A helical minibinder against a Pseudomonas DUF3077 protein

The starting design was an 82-residue minibinder whose two helices, joined by a short loop, lay along the helices of a DUF3077 domain-containing protein from Pseudomonas. All structures and binding effects described here came from computation rather than measurement.

Target sequence: MDRYEPVNKSGITNAPTEELIKSMSQVAATLRSSFTLLLSAAVRLAEAGQDEEASGLVKLAKVIEDAEDTMRIHTKDASEGKIVKLNLH

Starting binder: MEEELIKARKQSTILRNFIEDKINALEILAEIIERIKKLDPDIGGRLTTNYFRLLEALGPTISITIILEEEAEEEEEEEEEE

Here is the predicted structure of the unmutated complex.
């Protein structure tokens, strides 16, 4: 008996919530892809002898990784109903 | 009830931080994409695609945030009417 799953998937309150969760999940996946790409670019910079620029990209990649972590926390909050109270109006 | 107002304010703060984090990521990508394209066009092209995917996702997130903030304000007004 899973009241939470049907409400989260197809309930009368879920259309904005599902869009938000999908958007957050897509953003998190895109941030992960960007993190990986930034690390790859940092390797190319280091191979070209540009160690300071490579280090800068690793720092930016860390910022992107932290953003991904935060986004996954927000996605979890939305799926737990902490963000979705408004579709009753 | 005071607990419900605190939750509504926390929701608004979380969503504003979410929007700010996304904008910060867009700014980072925008600043470095052209340099990375010169270094490796394939990596730069993939980052460009990600930049536009983040930008495209921004509109729905802002719309939902505005809806949530309006809902929190209405709950505060309803409590004051009593």

On the binder's first helix, F18 rested against target M24, M71 and H74, while I28, I32 and I36 covered a hydrophobic stretch including target L38, L57 and L60. Loop residue D40 formed a salt bridge with target R44. On the second helix, L47 and L54 met nonpolar side chains, and N50 hydrogen-bonded to target S33 and S34. Each round was built on, and compared with, the best design so far, called the baseline.

Round 1 tried L39Q, which our model suggested would hinder recognition of the target. At the end of the first helix, leucine had lain against target A41, R44 and L45, whereas glutamine only grazed L45 and E53. A polar amide probably made a poorer cover for this patch.

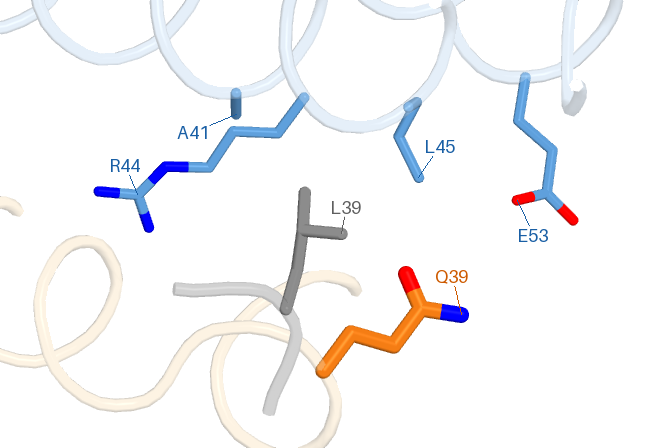
L39Q near target A41, R44, L45 and E53, with the old side chain gray, the new one orange and target residues blue. In every panel, a dashed line is a polar contact in that particular model; the discussion ignores those that don't recur across predictions.

Under K22L, in round 2, the interface was predicted to become stronger. This first-helix position traded contact with target V27 for L31, and the binder shifted, bringing F18 against target A67 and T70. Leucine plausibly suited these greasy surroundings better than a charged lysine. K22L entered the baseline.

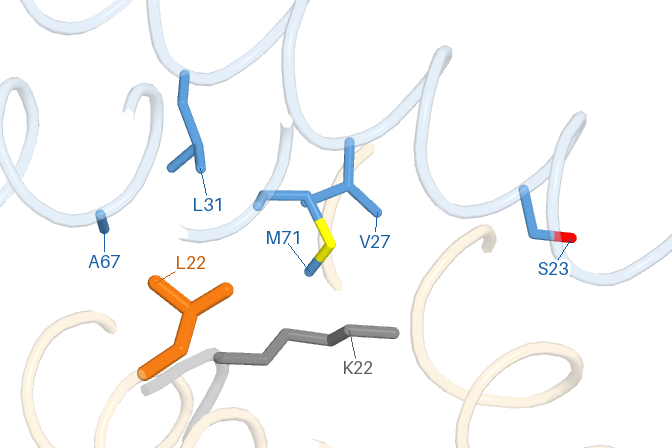
K22L with target S23, V27, L31, A67 and M71.

When the binder took on I28W, N50H, I64V and E71Y in round 3, its predicted engagement was impaired. Binder W28 reached target K59, V64 kept only target L20, and Y71 brushed target L88. Histidine at 50 lost the hydrogen bonds to target S33 and S34, a possible cause, though no swap was isolated.

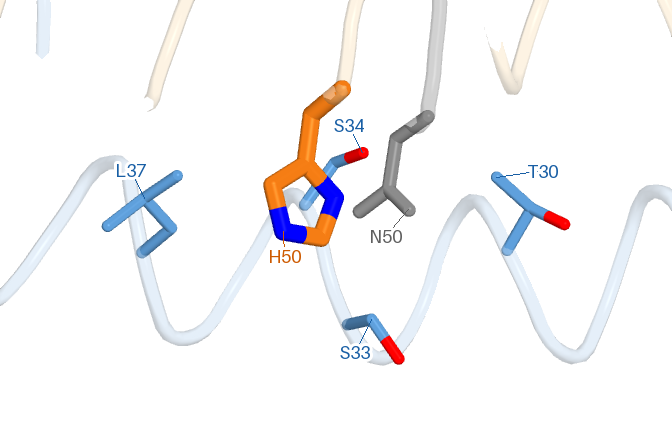
N50H with target T30, S33, S34 and L37.

With L5I, S12I, A57L and L58Y in round 4, the complex was expected to be about as stable as before. On the second helix, the new leucine settled against target S23, Q26 and V27, but the neighboring tyrosine gave up V27, and neither new isoleucine held a contact. Gains and losses may have cancelled, and the baseline stood.

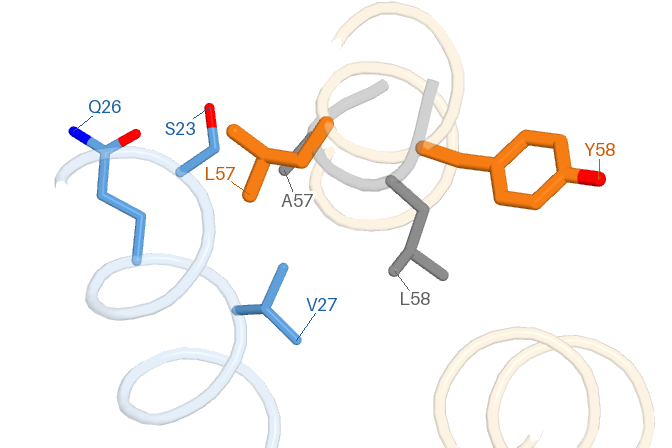
A57L and L58Y with target S23, Q26 and V27.

For L15I, in round 5, the model suggested little effect on recognition. As the binder shifted, this first-helix side chain exchanged target M24 and H74 for L20 and I83. Either isomer apparently found hydrophobic partners, and leucine stayed.

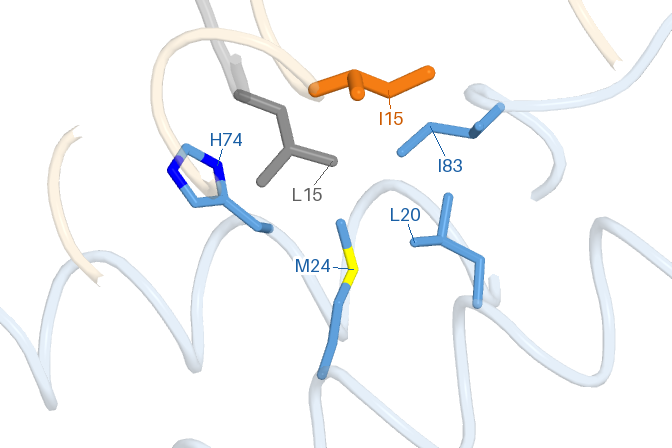
L15I with target L20, M24, H74 and I83.

Under L39I, N50T, T61N and E75Q, in round 6, the predicted interface became far weaker. The swaps altered residues that had met target R44 and L45, the serines S33 and S34, L20, and the target's tail, respectively. No reliable placement of the binder emerged, so new contacts could not be read and this round could not apportion blame.

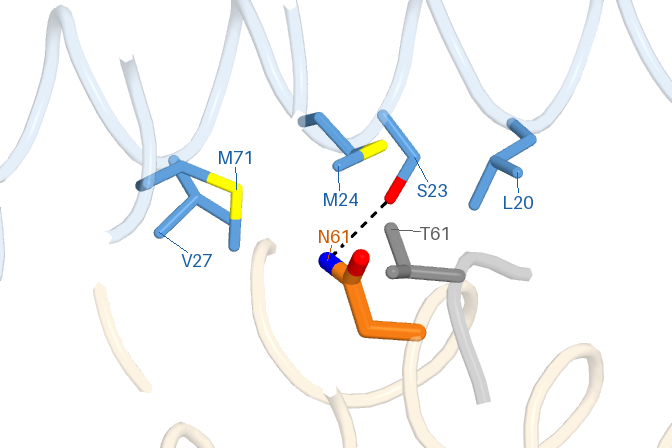
T61N with target L20, S23, M24, V27 and M71.

Once the binder took on I64S in round 7, its modelled engagement was enhanced. Isoleucine on the second helix had touched target P16, E19 and L20, and serine kept only L20. The binder moved, bringing Q11, N17 and F18 against target K82, H74 and M24, respectively. A smaller side chain may have eased the overall fit, although the local contacts did not explain the gain. I64S was carried forward.

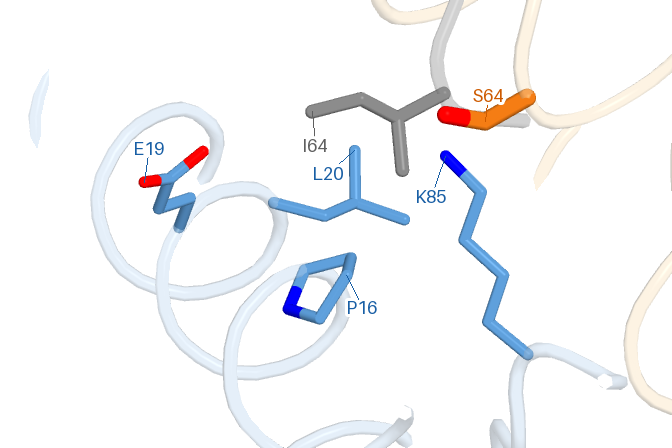
I64S with target P16, E19, L20 and K85.

Given I28V in round 8, the complex was computed to be roughly as stable as the baseline. Valine retained target L60 and I64 but lost V63, while neighboring binder L29 picked up target I64. The patch seemed to tolerate a shorter branched side chain, but the swap was not kept.

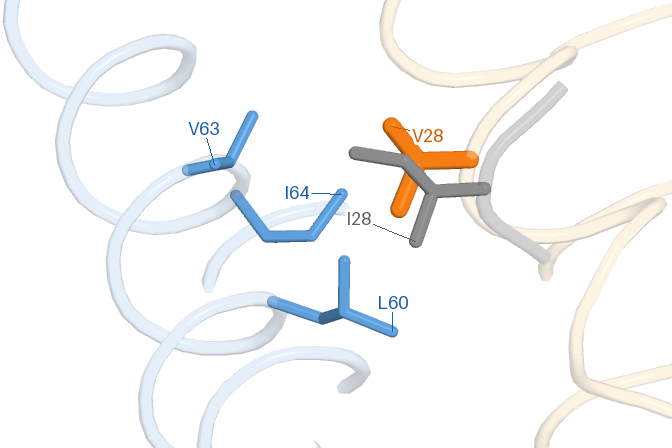
I28V with target L60, V63 and I64.

Round 9 introduced A57Y, which the model suggested left recognition essentially unchanged. Alanine had skimmed target S23 and V27, and tyrosine lay against both and Q26. The binder shifted and lost contacts along its first helix, perhaps offsetting the added surface. Alanine remained.

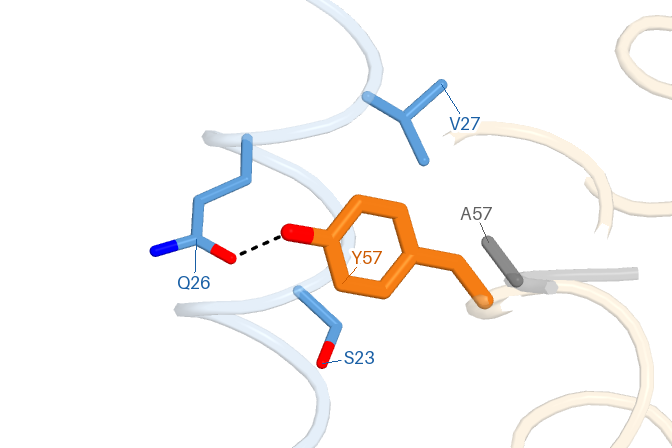
A57Y with target S23, Q26 and V27.

Under Q11M, F18V, I43M and R53F, in round 10, the interface was predicted to be much weaker. Binder M11 lacked glutamine's hydrogen bonds to the backbone of target K82 and V84, and V18 no longer reached target M24 and V27. Binder M43 traded target L37 for R44, while F53 gained target Q26 and V27. Losing the aromatic ring and the hydrogen bonds probably outweighed these additions, though the effects were inseparable.

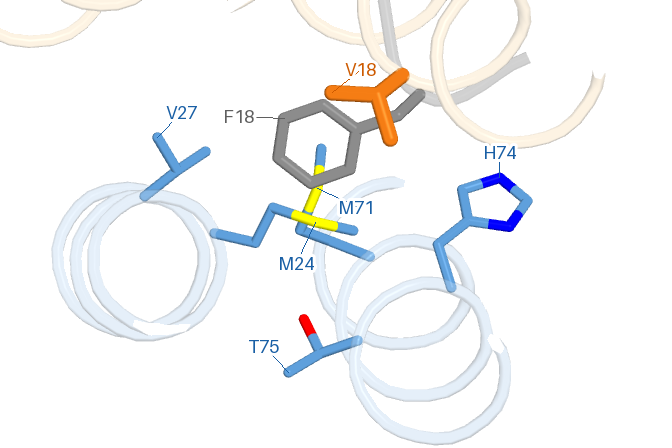
F18V with target M24, V27, M71, H74 and T75.

When the binder took on L29S in round 11, its expected engagement was impaired. Leucine had only brushed target S34, and serine only brushed target L60, but the binder moved and lost contacts with target K82, H74 and M24 made by Q11, N17 and F18. This leucine may have supported the first helix's position more than it bound the target directly.

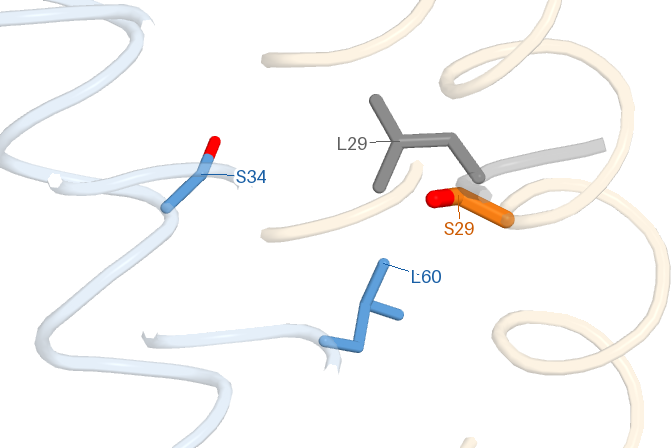
L29S with target S34 and L60.

With Q11V, N17A, L39N and D40Y in round 12, the modelled complex was less stable. Binder V11 met target L20 and I83 but forfeited the backbone hydrogen bonds, and A17 and N39 held no lasting contacts. Binder Y40 replaced the salt bridge to target R44 with contacts to L45 and A48 and a hydrogen bond to Q50. No swap could be singled out, though a polar residue at 39 again accompanied a decline.

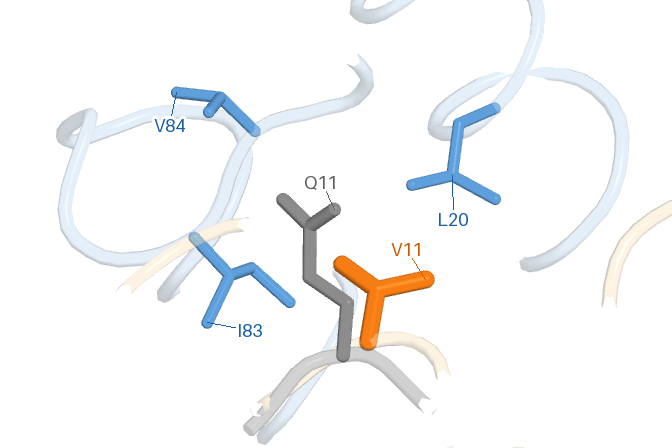
Q11V with target L20, I83 and V84, the old binder laid onto the new pose.

Round 13 tested N50T alone, and the model suggested that it severely hindered recognition. Asparagine had rested against target T30 and hydrogen-bonded to S33 and S34; with threonine, the binder could not be placed with any certainty. Threonine is also polar, but shorter and branched near the backbone, so the amide's reach and geometry probably mattered. This swap might also have sufficed to cause the decline in round 6.

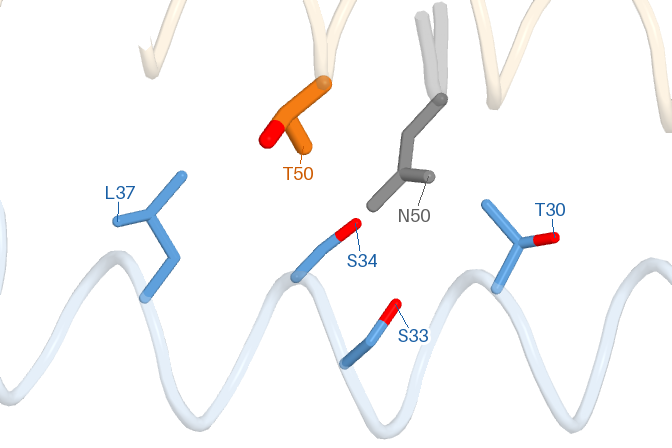
N50T with target T30, S33, S34 and L37.

Under E71Y, in round 14, the predicted interface was neither clearly stronger nor weaker. Glutamate, far along the second helix, had touched target L86, and tyrosine found no consistent partner. That peripheral contact seemed dispensable, and the baseline was unchanged.

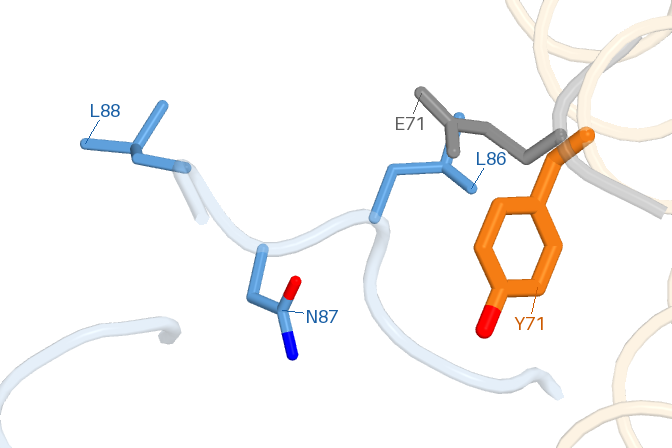
E71Y with target L86, N87 and L88.

When the binder took on T61I in round 15, its computed engagement was enhanced. Threonine had made only glancing contact with target L20, whereas isoleucine sat against both L20 and S23. Replacing the hydroxyl with more hydrocarbon likely improved the fit to the leucine. T61I joined the baseline.

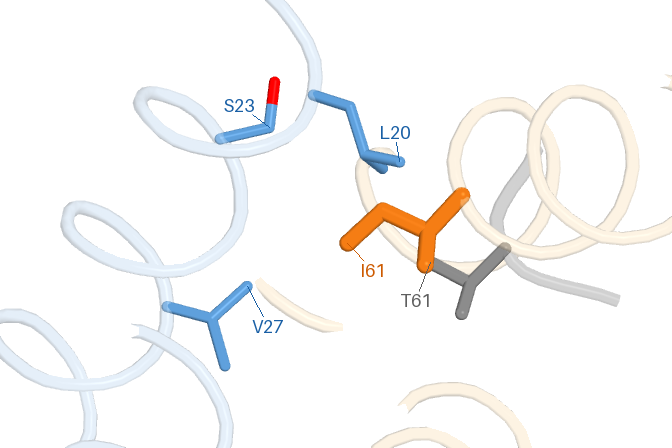
T61I with target L20, S23 and V27.

Given R46Q in round 16, the complex was expected to remain about as stable. Both side chains leaned on target L37 from early in the second helix, which suggested that the positive charge contributed little. Arginine was retained.

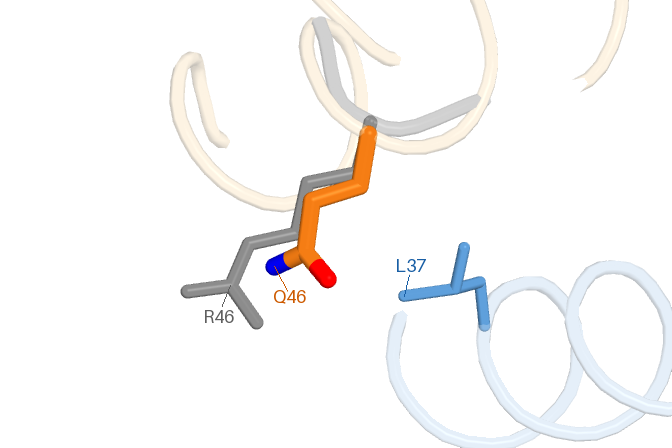
R46Q with target L37.

Round 17 combined K7M, I36M, P60K and I61V, which the model suggested enhanced recognition. Binder M36 kept target L57 and exchanged A41 for L38, V61 kept target L20, and M7 and K60 lightly touched target V84 and S23, respectively. Binder D21 also gained a hydrogen bond to target H74. Flexible methionine may have fitted between the leucines, and removing proline may have steadied the second helix, but the credit belonged to the set. All four were carried forward.

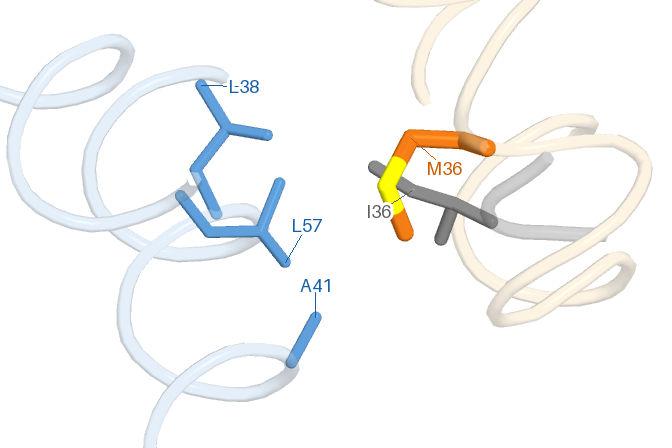
I36M with target L38, A41 and L57.

Under L22Y, in round 18, the interface was predicted to become far weaker. Leucine had by then come to lie against target V27 and M71. Tyrosine kept only V27, and binder L54 lost target L31. Together with the earlier lysine, this implied a site suited to a moderately sized nonpolar side chain, with little room for a polar-tipped ring.

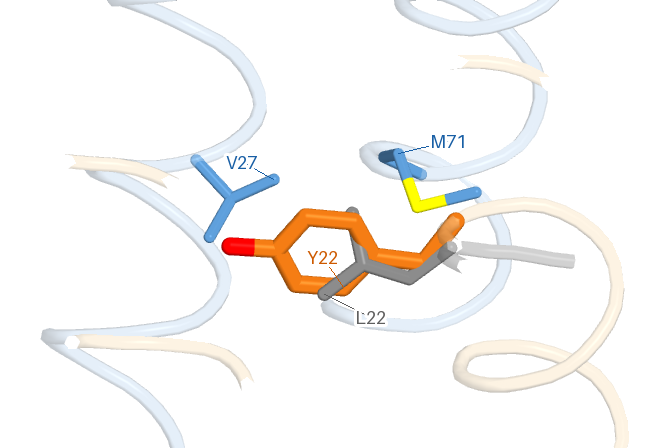
L22Y with target V27 and M71.

When the binder took on D40T, N50L, K60R and V61D in round 19, its predicted engagement was impaired. Binder T40 lost the salt bridge to target R44, though D42 formed another, and R60 held no contact. Binder L50 touched target S33 and S34 without hydrogen bonds, while D61 hydrogen-bonded to target S23 but set a charge beside L20. Either of these two mismatches could have contributed.

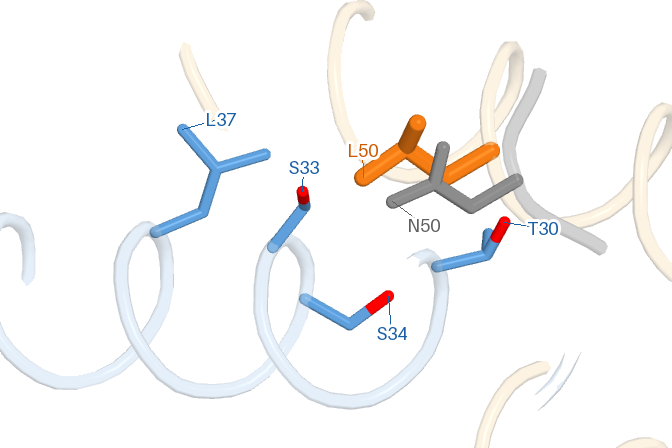
N50L with target T30, S33, S34 and L37.

The best design overall was that of round 17, carrying K7M, K22L, I36M, P60K, T61V and I64S relative to the start. It was predicted to bind far better than the starting design, through a confidently modelled interface.

Final binder: MEEELIMARKQSTILRNFIEDLINALEILAEIIERMKKLDPDIGGRLTTNYFRLLEALGKVISSTIILEEEAEEEEEEEEEE

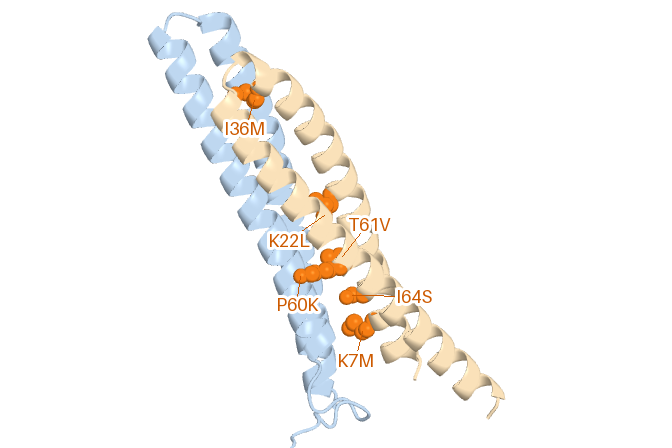
The final complex, with the target pale blue, the binder pale orange and side chains that differ from the start as orange spheres.

The predictions favored a long hydrophobic interface with a few well-placed polar groups. The clearest preferences were for asparagine at binder position 50, hydrogen-bonding to target S33 and S34, and leucine at 22, against target V27 and M71. Binder I32, M36, I43, L47 and L54 covered much of the remaining nonpolar surface. Near target L20, the predictions favored isoleucine or valine at 61 and a small serine at 64, and they favored keeping leucine at 29 and 39. Binder F18, Q11 and D40 also looked worth keeping, for their aromatic contact, backbone hydrogen bonding and salt bridge, though they were changed only in combinations. The swaps most clearly disfavored were threonine at 50 and tyrosine at 22, followed by polar replacements at 29 and 39, while extra bulk at 57 or 71 brought no predicted gain.